Client: The target is an L,D-transpeptidase from Synechococcales: MSAPDAHASTQTSAGSQLVDTKQGVAVATPASDEAPGGRELVLDRRQRRLLVLENGQEIRRFPVAVGMPGWETPVGRFEVMELRTNPVWQHPANGRLIPPGPANPLGSRWIGFYRDCKGRRGFNGQEHLVVQGCVTAGFHGTPNRASVGQAVSHGCVRLYDEHVQALYNLVQLGTPVTVLP

The starting antibody Fv, numbered sequentially along each chain, is: VH: EVQLLESGGGVVQPGGSLRLSCAASGFTFSYVEMNWVRQAPGRGLEWVSAINSVRGLTYYADSVKGRFTISRDNSKNTLYLQMNSLRAEDTAVYYCAKNGDEDDEDGSLSSMAYWGQGTLVTVSS VL: DIVMTQSPLSLPVTPGEPASISCRSSQSLGGEEIHVEADWYLQKPGQSPQLLIYLTSNRASGVPDRFSGSGSGTDFTLKISRVEAEDVGVYYCMQNMVIPYTFGQGTRLEIK

A model of the two together, with the target as the first chain:
């Protein structure tokens, strides 16, 4: 069993602690199902591939690890909602922080696309309240290259570290993400 | 047990057409990417075309783009390659190949884990 | 297009000895370097190709552990620790990370 996935700010497997100070529920969905003349991501869980489409045409693909049975990567339409370079990882079981570096389970990049805070929301007119207990998913690197291509995570999508760096340069906040069944 | 059986090869004149079929069984056909790969006599492997399960996207090698059309009929578990405007350099054995999927013991979900026996296409005047 | 270049193209080997095949990816039109992963296929005489190694270093089901793959980025290697007579055939590296998918030229392994 692979190590549980965690995010520097918001990635969790069931029961993991969140460290994000200003995140609430997932961002608003774009009004259109199609990429508006732009780029989108499609995760094929069955083939364990991430496709990068531009105007409906594939321009790049990456092999990925996906969630294992019982811990499936969430299916649906999402968008990139968080981007971080060199994230800090928090161990979901004991809260221990691992700084950026070769031992960090997230590798060098985090691209968040899912956050479920179970209906709880942080809000005020000036700043967001911290919301704990959210479940998150995202694309990230891994020091464990053998896991890529397998269904072994707790819901996050792992890429080779050099691939997540390439992916990071291909996306932006709001990039549509479709996770297929 | 995964099985792939190509058919439809034969001898055709330059400028002619042929349609290849690949009958598939032993897996959920609609879930996986399918490929055509060819091998000219005495030569190496050349990827020709693919059709994936993601929005039915199709892909072609530059050498066949505009002349060949890949398609699939999921109700018949059959992959097709319509080959038009055939040229002498299209002479080859054509293989049908299936990527691995989550139900395979192979574990190769992004790679051509299963191959048919091939069907020979000869383009000759 | 990504070009996969194999070396050597012919590999005579004494039974029981190790063998090594190199594969390098490059861009045909001088674009930014793209890092791929390599598959390795074996085509035995008179047979269809068979997958040996996927994602550079993972053995396909049923492949003996004398076969190993390594490399990253643009340089990949297939090694056979002790060649056996059944290993005769043509070995192809391949990438499927960038459309169009491309094979190397093939390396013919023969027993000498």
């Amino acid at each position: 069993m692979s190590a549980p996935d965690a995010h520097a700010s918001t990635q969790t497997s069931a029961g993991s602690q969140l460290v994000d100070t200003k995140q609430g529920v997932a961002v608003a969905t774009p009004a259109s199902d199609e990429a508006p003349g732009g780029r989108e991501l499609v995760l094929d869980r069955r083939q364990r591939r991430l496709l990068v489409l531009e105007n409906g045409q594939e321009i790049r693909r990456f092999p990925v690890a996906v969630g294992m049975p019982g811990w499936e990567t969430p299916v649906g339409r999402f968008e990139v909602m968080e981007l971080r370079t060199n994230p800090v990882w928090q161990h979901p079981a004991n809260g221990r922080l691992i700084p950026p570096g070769p031992a960090n389970p997230l590798g060098s990049r985090w691209i968040g696309f899912y956050r479920d805070c179970k209906g709880r929301r942080g809000f005020n007119g000036q700043e967001h309240l911290v919301v704990q207990g959210c479940v998150t998913a995202g694309f990230h690197g891994t020091p464990n290259r053998a896991s890529v291509g397998q269904a072994v995570s707790h819901g996050c999508v792992r890429l080779y570290d050099e691939h997540v760096q390439a992916l990071y340069n291909l996306v932006q906040l709001g990039t549509p993400v479709t996770v297929l069944p | 047990e995964v099985q792939l059986l190509e058919s439809g090869g034969g001898v055709v004149q330059p400028g002619g057409s042929l349609r290849l079929s690949c009958a598939a069984s032993g897996f959920t056909f609609s879930y996986v990417e399918m490929n055509w790969v060819r091998q000219a006599p005495g030569r190496g492997l050349e990827w020709v075309s693919a059709i994936n399960s993601v929005r039915g996207l199709t892909y072609y090698a530059d050498s066949v783009k505009g002349r060949f059309t890949i398609s699939r009929d999921n109700s018949k578990n059959t992959l097709y390659l319509q080959m038009n405007s055939l040229r002498a350099e299209d002479t080859a054995v054509y293989y049908c190949a299936k990527n691995g999927d989550e139900d395979d013991e192979d574990g190769s979900l992004s790679s051509m884990a299963y191959w048919g026996q091939g069907t020979l296409v000869t383009v000759s005047s | 297009d990504i070009v996969m270049t194999q070396s050597p193209l012919s590999l005579p080997v004494t039974p029981g000895e190790p063998a090594s095949i190199s594969c390098r990816s490059s861009q045909s039109l001088g674009g930014e370097e793209i890092h791929v992963e390599a598959d390795w296929y074996l085509q035995k005489p008179g047979q269809s190709p068979q997958l040996l190694i996927y994602l550079t270093s993972n053995r396909a089901s049923g492949v003996p552990d004398r076969f190993s793959g390594s490399g990253s980025g643009t340089d990949f290697t297939l090694k056979i620790s002790r060649v056996e007579a059944e290993d005769v055939g043509v070995y192809y590296c391949m990438q499927n990370m960038v459309i169009p998918y491309t094979f190397g030229q093939g390396t013919r392994l023969e027993i000498k």

Consultant: Every structure and outcome here is computed rather than measured in an assay.

Client: How does VH Glu102Trp look for binding?

Consultant: Poor; predicted binding deteriorates. In the starting sequence, this CDR-H3 glutamate forms a salt bridge with target Arg48. Tryptophan removes the charge and adds a bulky ring, and either could contribute, but the candidate's pose is too uncertain to tell.

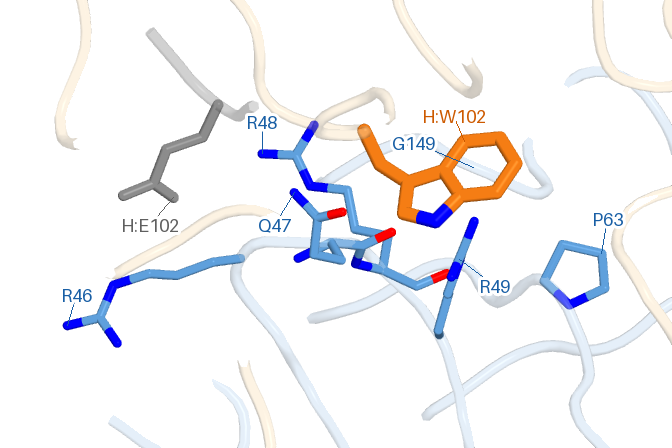
VH Glu102Trp overlaid on the earlier pose near target Gln47, Arg48 and Arg49, with the old side chain gray, the new one orange and target residues blue. Each close-up shows one of several predicted models, with close polar atoms joined by dashes; the text follows the consensus of the predictions, so the two can differ.

Client: Hypothetically, would VH Glu33Arg make this antibody worse at binding the target or better?

Consultant: Much worse, by prediction. The CDR-H1 glutamate pairs with Arg49 and Arg61 on the target's strands. No reliable pose emerges for the candidate, but reversing the charge presumably turns that attraction into repulsion.

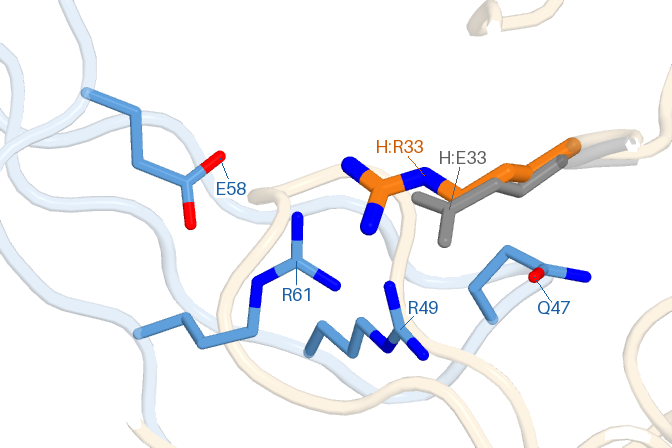
VH Glu33Arg overlaid on the earlier pose near target Arg49, Glu58 and Arg61.

Client: Does VL Tyr101Arg reduce how well the antibody holds onto the target?

Consultant: Yes, the predicted hold is greatly reduced. This CDR-L3 tyrosine lies against target Arg61 and hydrogen-bonds to it. The candidate cannot be placed with confidence; I suspect the trouble is trading an aromatic face, which suits an arginine neighbour, for another positive charge.

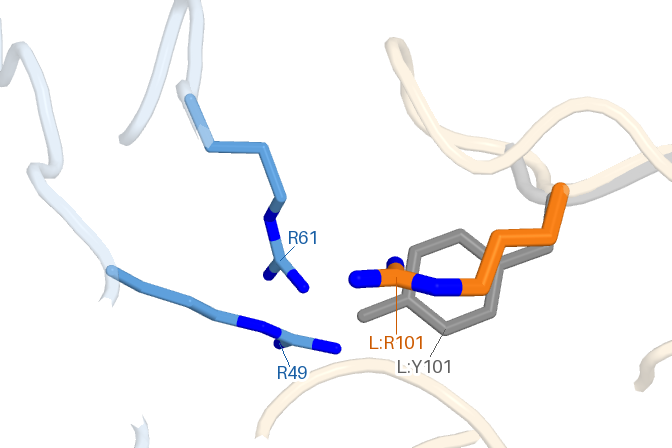
VL Tyr101Arg overlaid on the earlier pose near target Arg49 and Arg61.

Client: Does VH Ser53Tyr/Arg55Lys/Leu57Phe with VL Glu37Asn sacrifice binding strength?

Consultant: Yes, a great deal of predicted strength goes. In CDR-H2, VH Ser53 hydrogen-bonds to target Asp44, VH Arg55 pairs with target Glu40, and VH Leu57 grazes target Leu53 and Gly56. VL Glu37 bridges to target Arg145. The added rings may crowd CDR-H2, and asparagine cannot form a salt bridge, but the pose is uncertain and no mutation can be singled out. The starting sequence remains the parent.

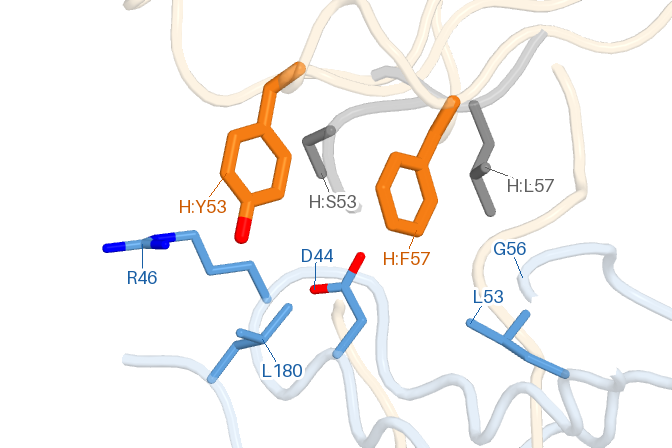
VH Ser53Tyr/Leu57Phe overlaid on the earlier pose near target Asp44, Leu53 and Gly56.

Client: How does VH Glu102Pro look?

Consultant: Promising: predicted binding improves. The proline nestles against target Gln47 and Arg48, while neighbouring VH Asp103 takes over the salt bridge to Arg48. VH Ser110 gains a hydrogen bond to target Arg49, though VH Leu109 leaves target Gln47. So position 102 need not be acidic, and a compact ring that restrains the loop seems to suit it better than tryptophan. This becomes the parent sequence.

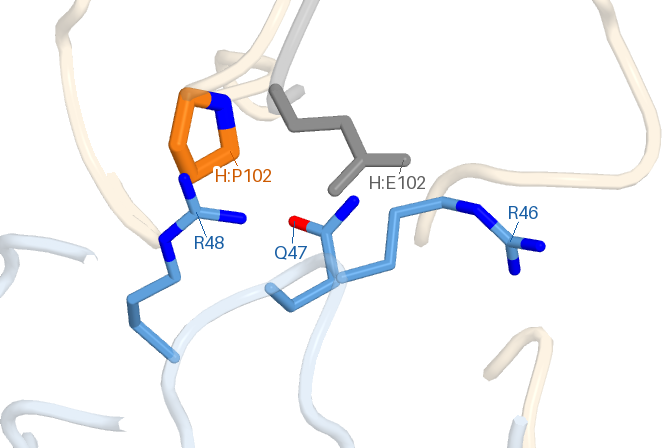
VH Glu102Pro beside target Arg46, Gln47 and Arg48.

Client: Would VL Met97Leu make binding worse or better?

Consultant: Far worse, according to the prediction. This CDR-L3 methionine rests on target Pro63, and its backbone hydrogen-bonds to that of target Arg61. Leucine is also hydrophobic, but its branched shape may fit poorly where a slender, flexible chain lies. With no dependable pose, that remains a guess.

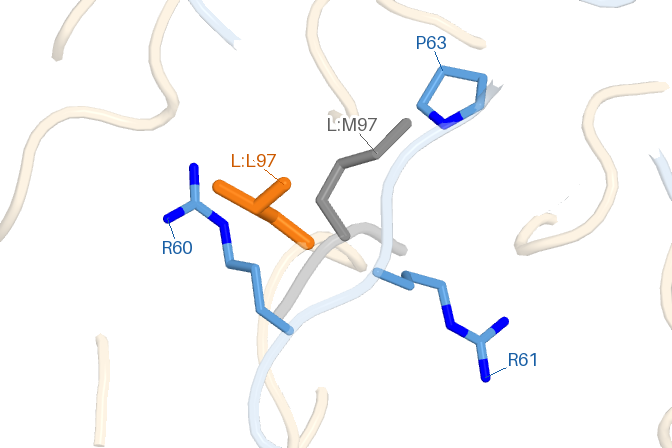
VL Met97Leu near target Arg60, Arg61 and Pro63.

Client: Does VH Asp103Phe/Ser110Glu with VL Glu37Asp/Val98Ile weaken the hold?

Consultant: Yes, the modelled hold weakens sharply. VH Asp103 loses the charge that pairs with target Arg48, and VH Ser110 loses the hydroxyl suited to bonding with target Arg49. Shortening VL Glu37 could strain its bridge to target Arg145, while VL Val98 only brushes target Arg60 to begin with. The candidate has no trustworthy pose, so I cannot apportion the loss.

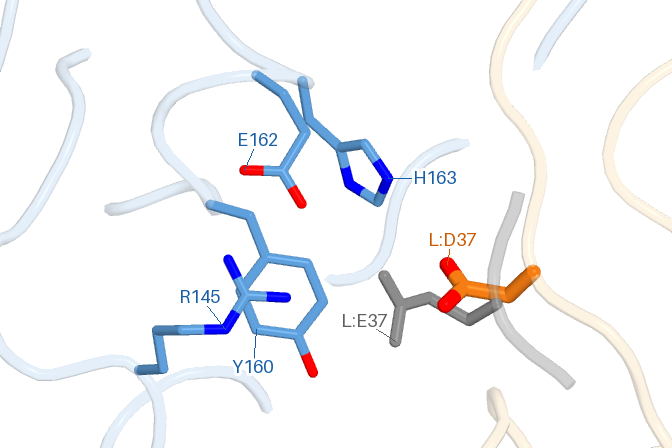
VL Glu37Asp near target Arg145, Tyr160, Glu162 and His163.

Client: Does VL Asn96Asp cost any binding strength?

Consultant: No, predicted strength improves greatly. Both residues make only glancing contact with target Arg61. Elsewhere, VH Asn99 gains a hydrogen bond to target Gln47 and VL Met97 settles against target His163, while VH Ser110 loses its bond to target Arg49. Direct contacts hardly explain so large a gain; a negative charge near this arginine-rich surface may help at a distance. This is the new parent sequence.

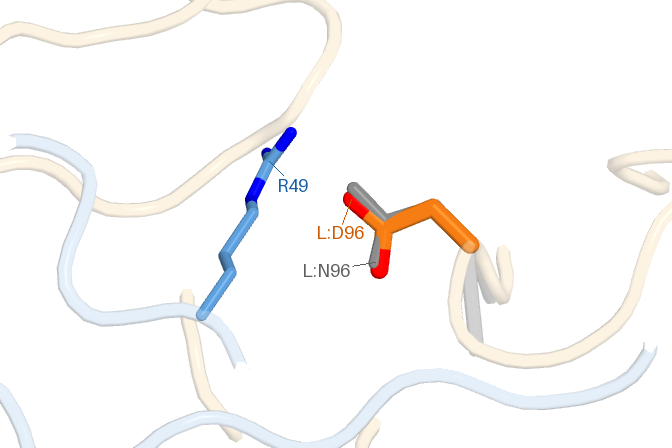
VL Asn96Asp shown with target Arg49.

Client: How does VH Tyr31Glu/Tyr59Arg/Asn99Asp with VL Tyr101Phe look?

Consultant: Promising, with better predicted binding. VH Glu31 keeps the tyrosine's packing on target Arg46 and adds a salt bridge to it. VH Asp99 exchanges the hydrogen bond to target Gln47 for a bridge to target Arg49, which VH Glu33 gives up. VH Arg59 lies against target Gln57 and bonds to the backbone of target Glu58, the residue the tyrosine leaned on.

VL Phe101 still packs against target Arg61 without the hydroxyl's hydrogen bond, and VL Ile99 gains packing and backbone pairing with target Ile59. The added acids plausibly suit these arginines, but the credit belongs to the set, which is all carried into the parent sequence.

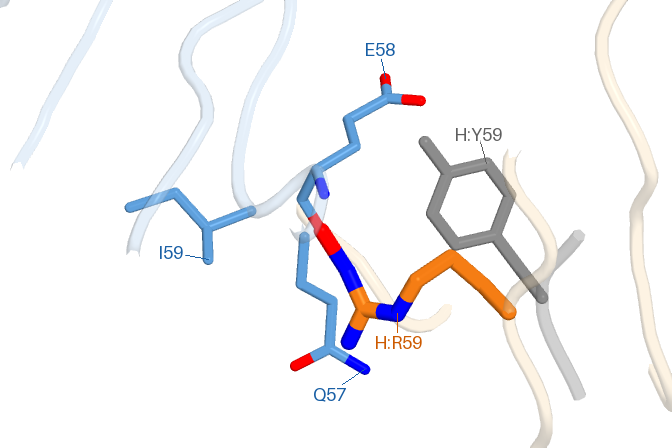
VH Tyr59Arg beside target Gln57, Glu58 and Ile59.

Client: Would VH Leu57Gln/Asp103Ser with VL Leu55Gly/Asp96Gln be worse or better?

Consultant: Much worse, as modelled. VH Gln57 keeps the contact with target Leu53 and adds a bond to the backbone of target Gly56. However, VH Ser103 drops the bridge to target Arg48, VL Gly55 no longer reaches target Pro63, and VL Gln96 still skims target Arg61 but without a charge. VL Met97 also leaves target Pro63, and VH Ser111 loses a hydrogen bond to target Arg61. Losing both acids and hydrophobic packing probably outweighs the gains.

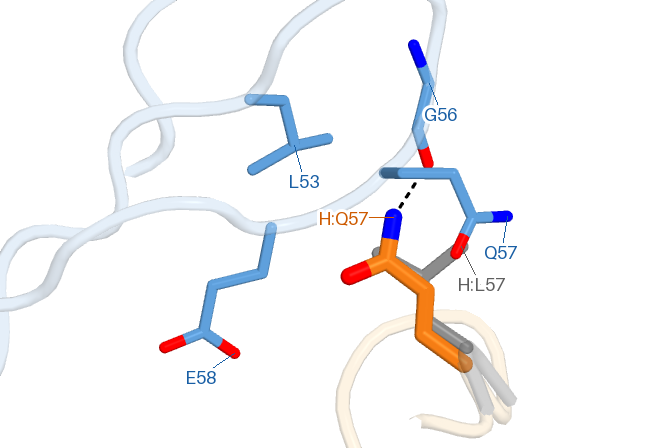
VH Leu57Gln beside target Leu53, Gly56, Gln57 and Glu58.

Client: Does VH Asp99Glu loosen the hold?

Consultant: No, the predicted hold is about the same. The longer acid retains the salt bridge to target Arg49 and adds packing and a hydrogen bond with target Gln47, to no clear benefit. Either length seems to serve, and the parent sequence keeps aspartate.

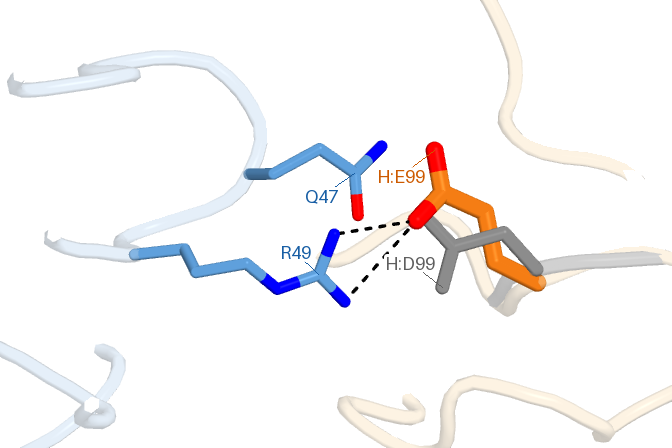
VH Asp99Glu beside target Gln47 and Arg49.

Client: Does VH Arg59Leu sacrifice strength?

Consultant: No, computed strength is essentially preserved. Leucine gives up the contact with target Gln57 and the bond to the backbone of target Glu58, and packs against Glu58 instead. VH Asn52 gains a hydrogen bond to that glutamate, which may compensate. Arginine appears dispensable here, but it stays in the parent sequence.

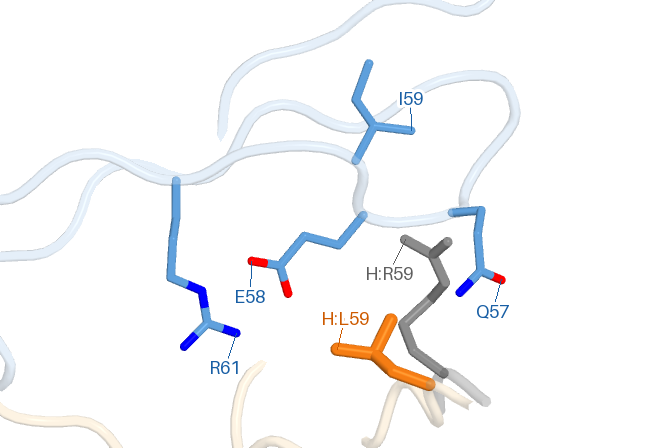
VH Arg59Leu near target Gln57, Glu58, Ile59 and Arg61.

Client: How does VH Arg59Thr/Leu109Asn with VL Asp96Ile/Ile99Phe look?

Consultant: Poor; predicted binding declines. VH Asn109 trades packing on target Gly149 for hydrogen bonds to target Arg49 and the backbones of target Gln47 and Arg48. Yet VH Thr59 scarcely reaches target Glu58, VL Ile96 removes the charge near target Arg61, and VL Phe99 loses the backbone pairing with target Ile59. VH Ser111 also releases target Arg61. Any of these could contribute, and the new hydrogen bonds do not rescue the candidate.

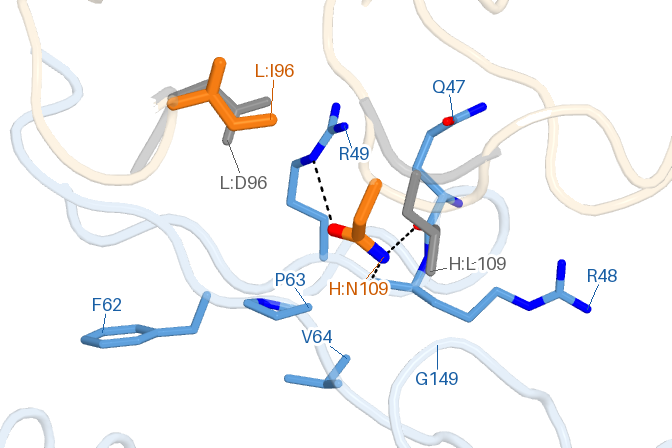
VH Leu109Asn and VL Asp96Ile near target Gln47, Arg48, Arg49, Pro63 and Gly149.

Client: Would VL Ile99Val make binding worse or better?

Consultant: Neither, by prediction. Like isoleucine, valine packs against target Glu58 and Ile59 and pairs with the Ile59 backbone. Both are beta-branched and favor an extended chain, which may be what this strand contact needs. The parent sequence is unchanged.

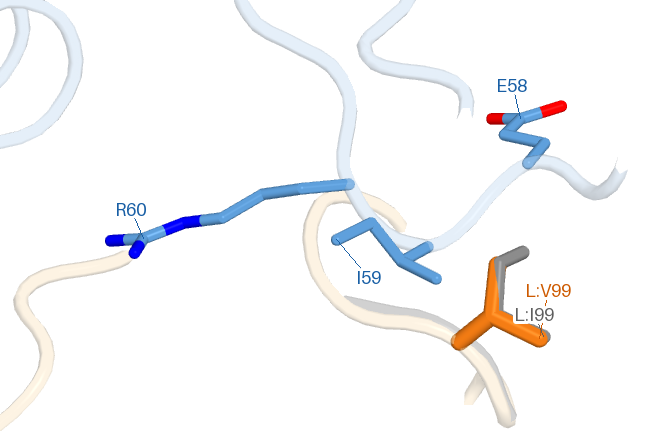
VL Ile99Val beside target Glu58, Ile59 and Arg60.

Client: Does VH Glu31Arg reduce the hold?

Consultant: No, the modelled hold is largely unaffected. The salt bridge to target Arg46 gives way to like charges close together, so the contacts do not explain the result. Perhaps the long side chains can avoid each other. That bridge seems to contribute little, although the parent sequence retains glutamate.

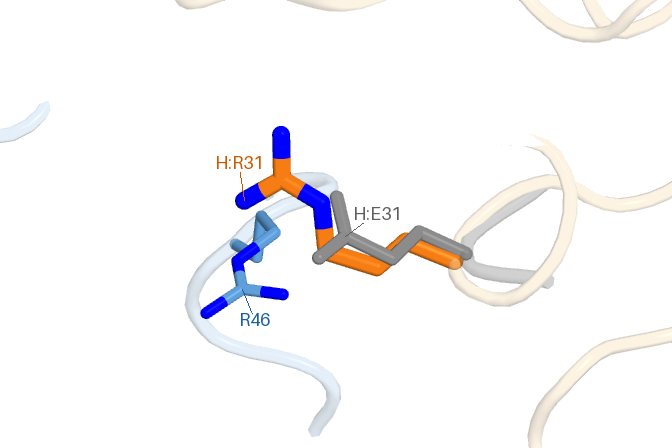
VH Glu31Arg beside target Arg46.

Client: Does VH Leu109Phe/Ser111Thr with VL Ile34Leu/Phe101Asp sacrifice strength?

Consultant: Yes, predicted strength falls. VH Phe109 stays against target Gly149, VL Leu34 makes fuller contact with target Arg60, and VH Arg59 gains a bridge to target Glu58. But VH Thr111 switches its hydrogen bond from target Arg61 to Arg49, and VL Asp101 has no lasting target contact where the ring lay against Arg61. Loosening the grip on Arg61 is a plausible cause, though these mutations are not separated.

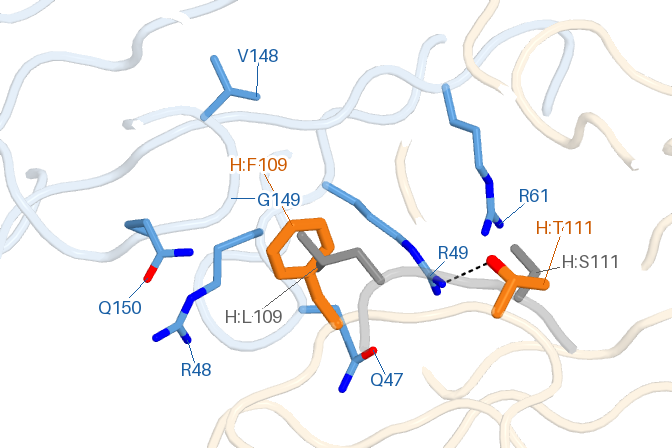
VH Leu109Phe/Ser111Thr near target Gln47, Arg49, Arg61 and Gly149.

Client: Which sequence is best overall?

Consultant: The one carrying VH Tyr31Glu/Tyr59Arg/Asn99Asp/Glu102Pro and VL Asn96Asp/Tyr101Phe. Its interface is confidently modelled, and it is predicted to bind far better than the start: VH: EVQLLESGGGVVQPGGSLRLSCAASGFTFSEVEMNWVRQAPGRGLEWVSAINSVRGLTRYADSVKGRFTISRDNSKNTLYLQMNSLRAEDTAVYYCAKDGDPDDEDGSLSSMAYWGQGTLVTVSS VL: DIVMTQSPLSLPVTPGEPASISCRSSQSLGGEEIHVEADWYLQKPGQSPQLLIYLTSNRASGVPDRFSGSGSGTDFTLKISRVEAEDVGVYYCMQDMVIPFTFGQGTRLEIK

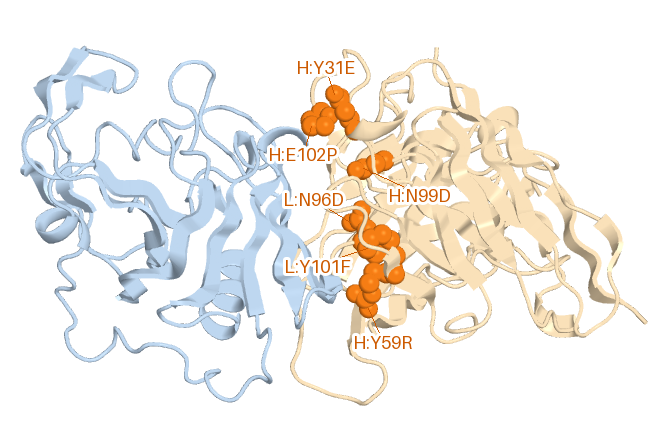
The whole final complex, with the target pale blue, the antibody pale orange and the side chains that differ from the start as orange spheres.

Client: What does this target want from a binder?

Consultant: The predictions favor acids facing its strand arginines: VH Glu33 for Arg61, aspartate or glutamate at VH 99 for Arg49, and VH Asp103 for Arg48. The clearest single gains come from VL Asp96 and the compact VH Pro102. The best design also keeps VH Arg55 against target Glu40 and VL Glu37 against target Arg145, though neither is tested alone.

They also favor close packing along the target strand: an aromatic ring at VL 101 against Arg61, methionine at VL 97 against Pro63, and isoleucine or valine at VL 99 pairing with the Ile59 backbone. VH 31 and VH 59 look more tolerant.

They argue against arginine at VH 33 or VL 101, tryptophan at VH 102 and leucine at VL 97. Combinations that remove the charge from VL 96 or VH 103, or lose the bond between VH Ser111 and target Arg61, also fare poorly, even when they add hydrogen bonds elsewhere.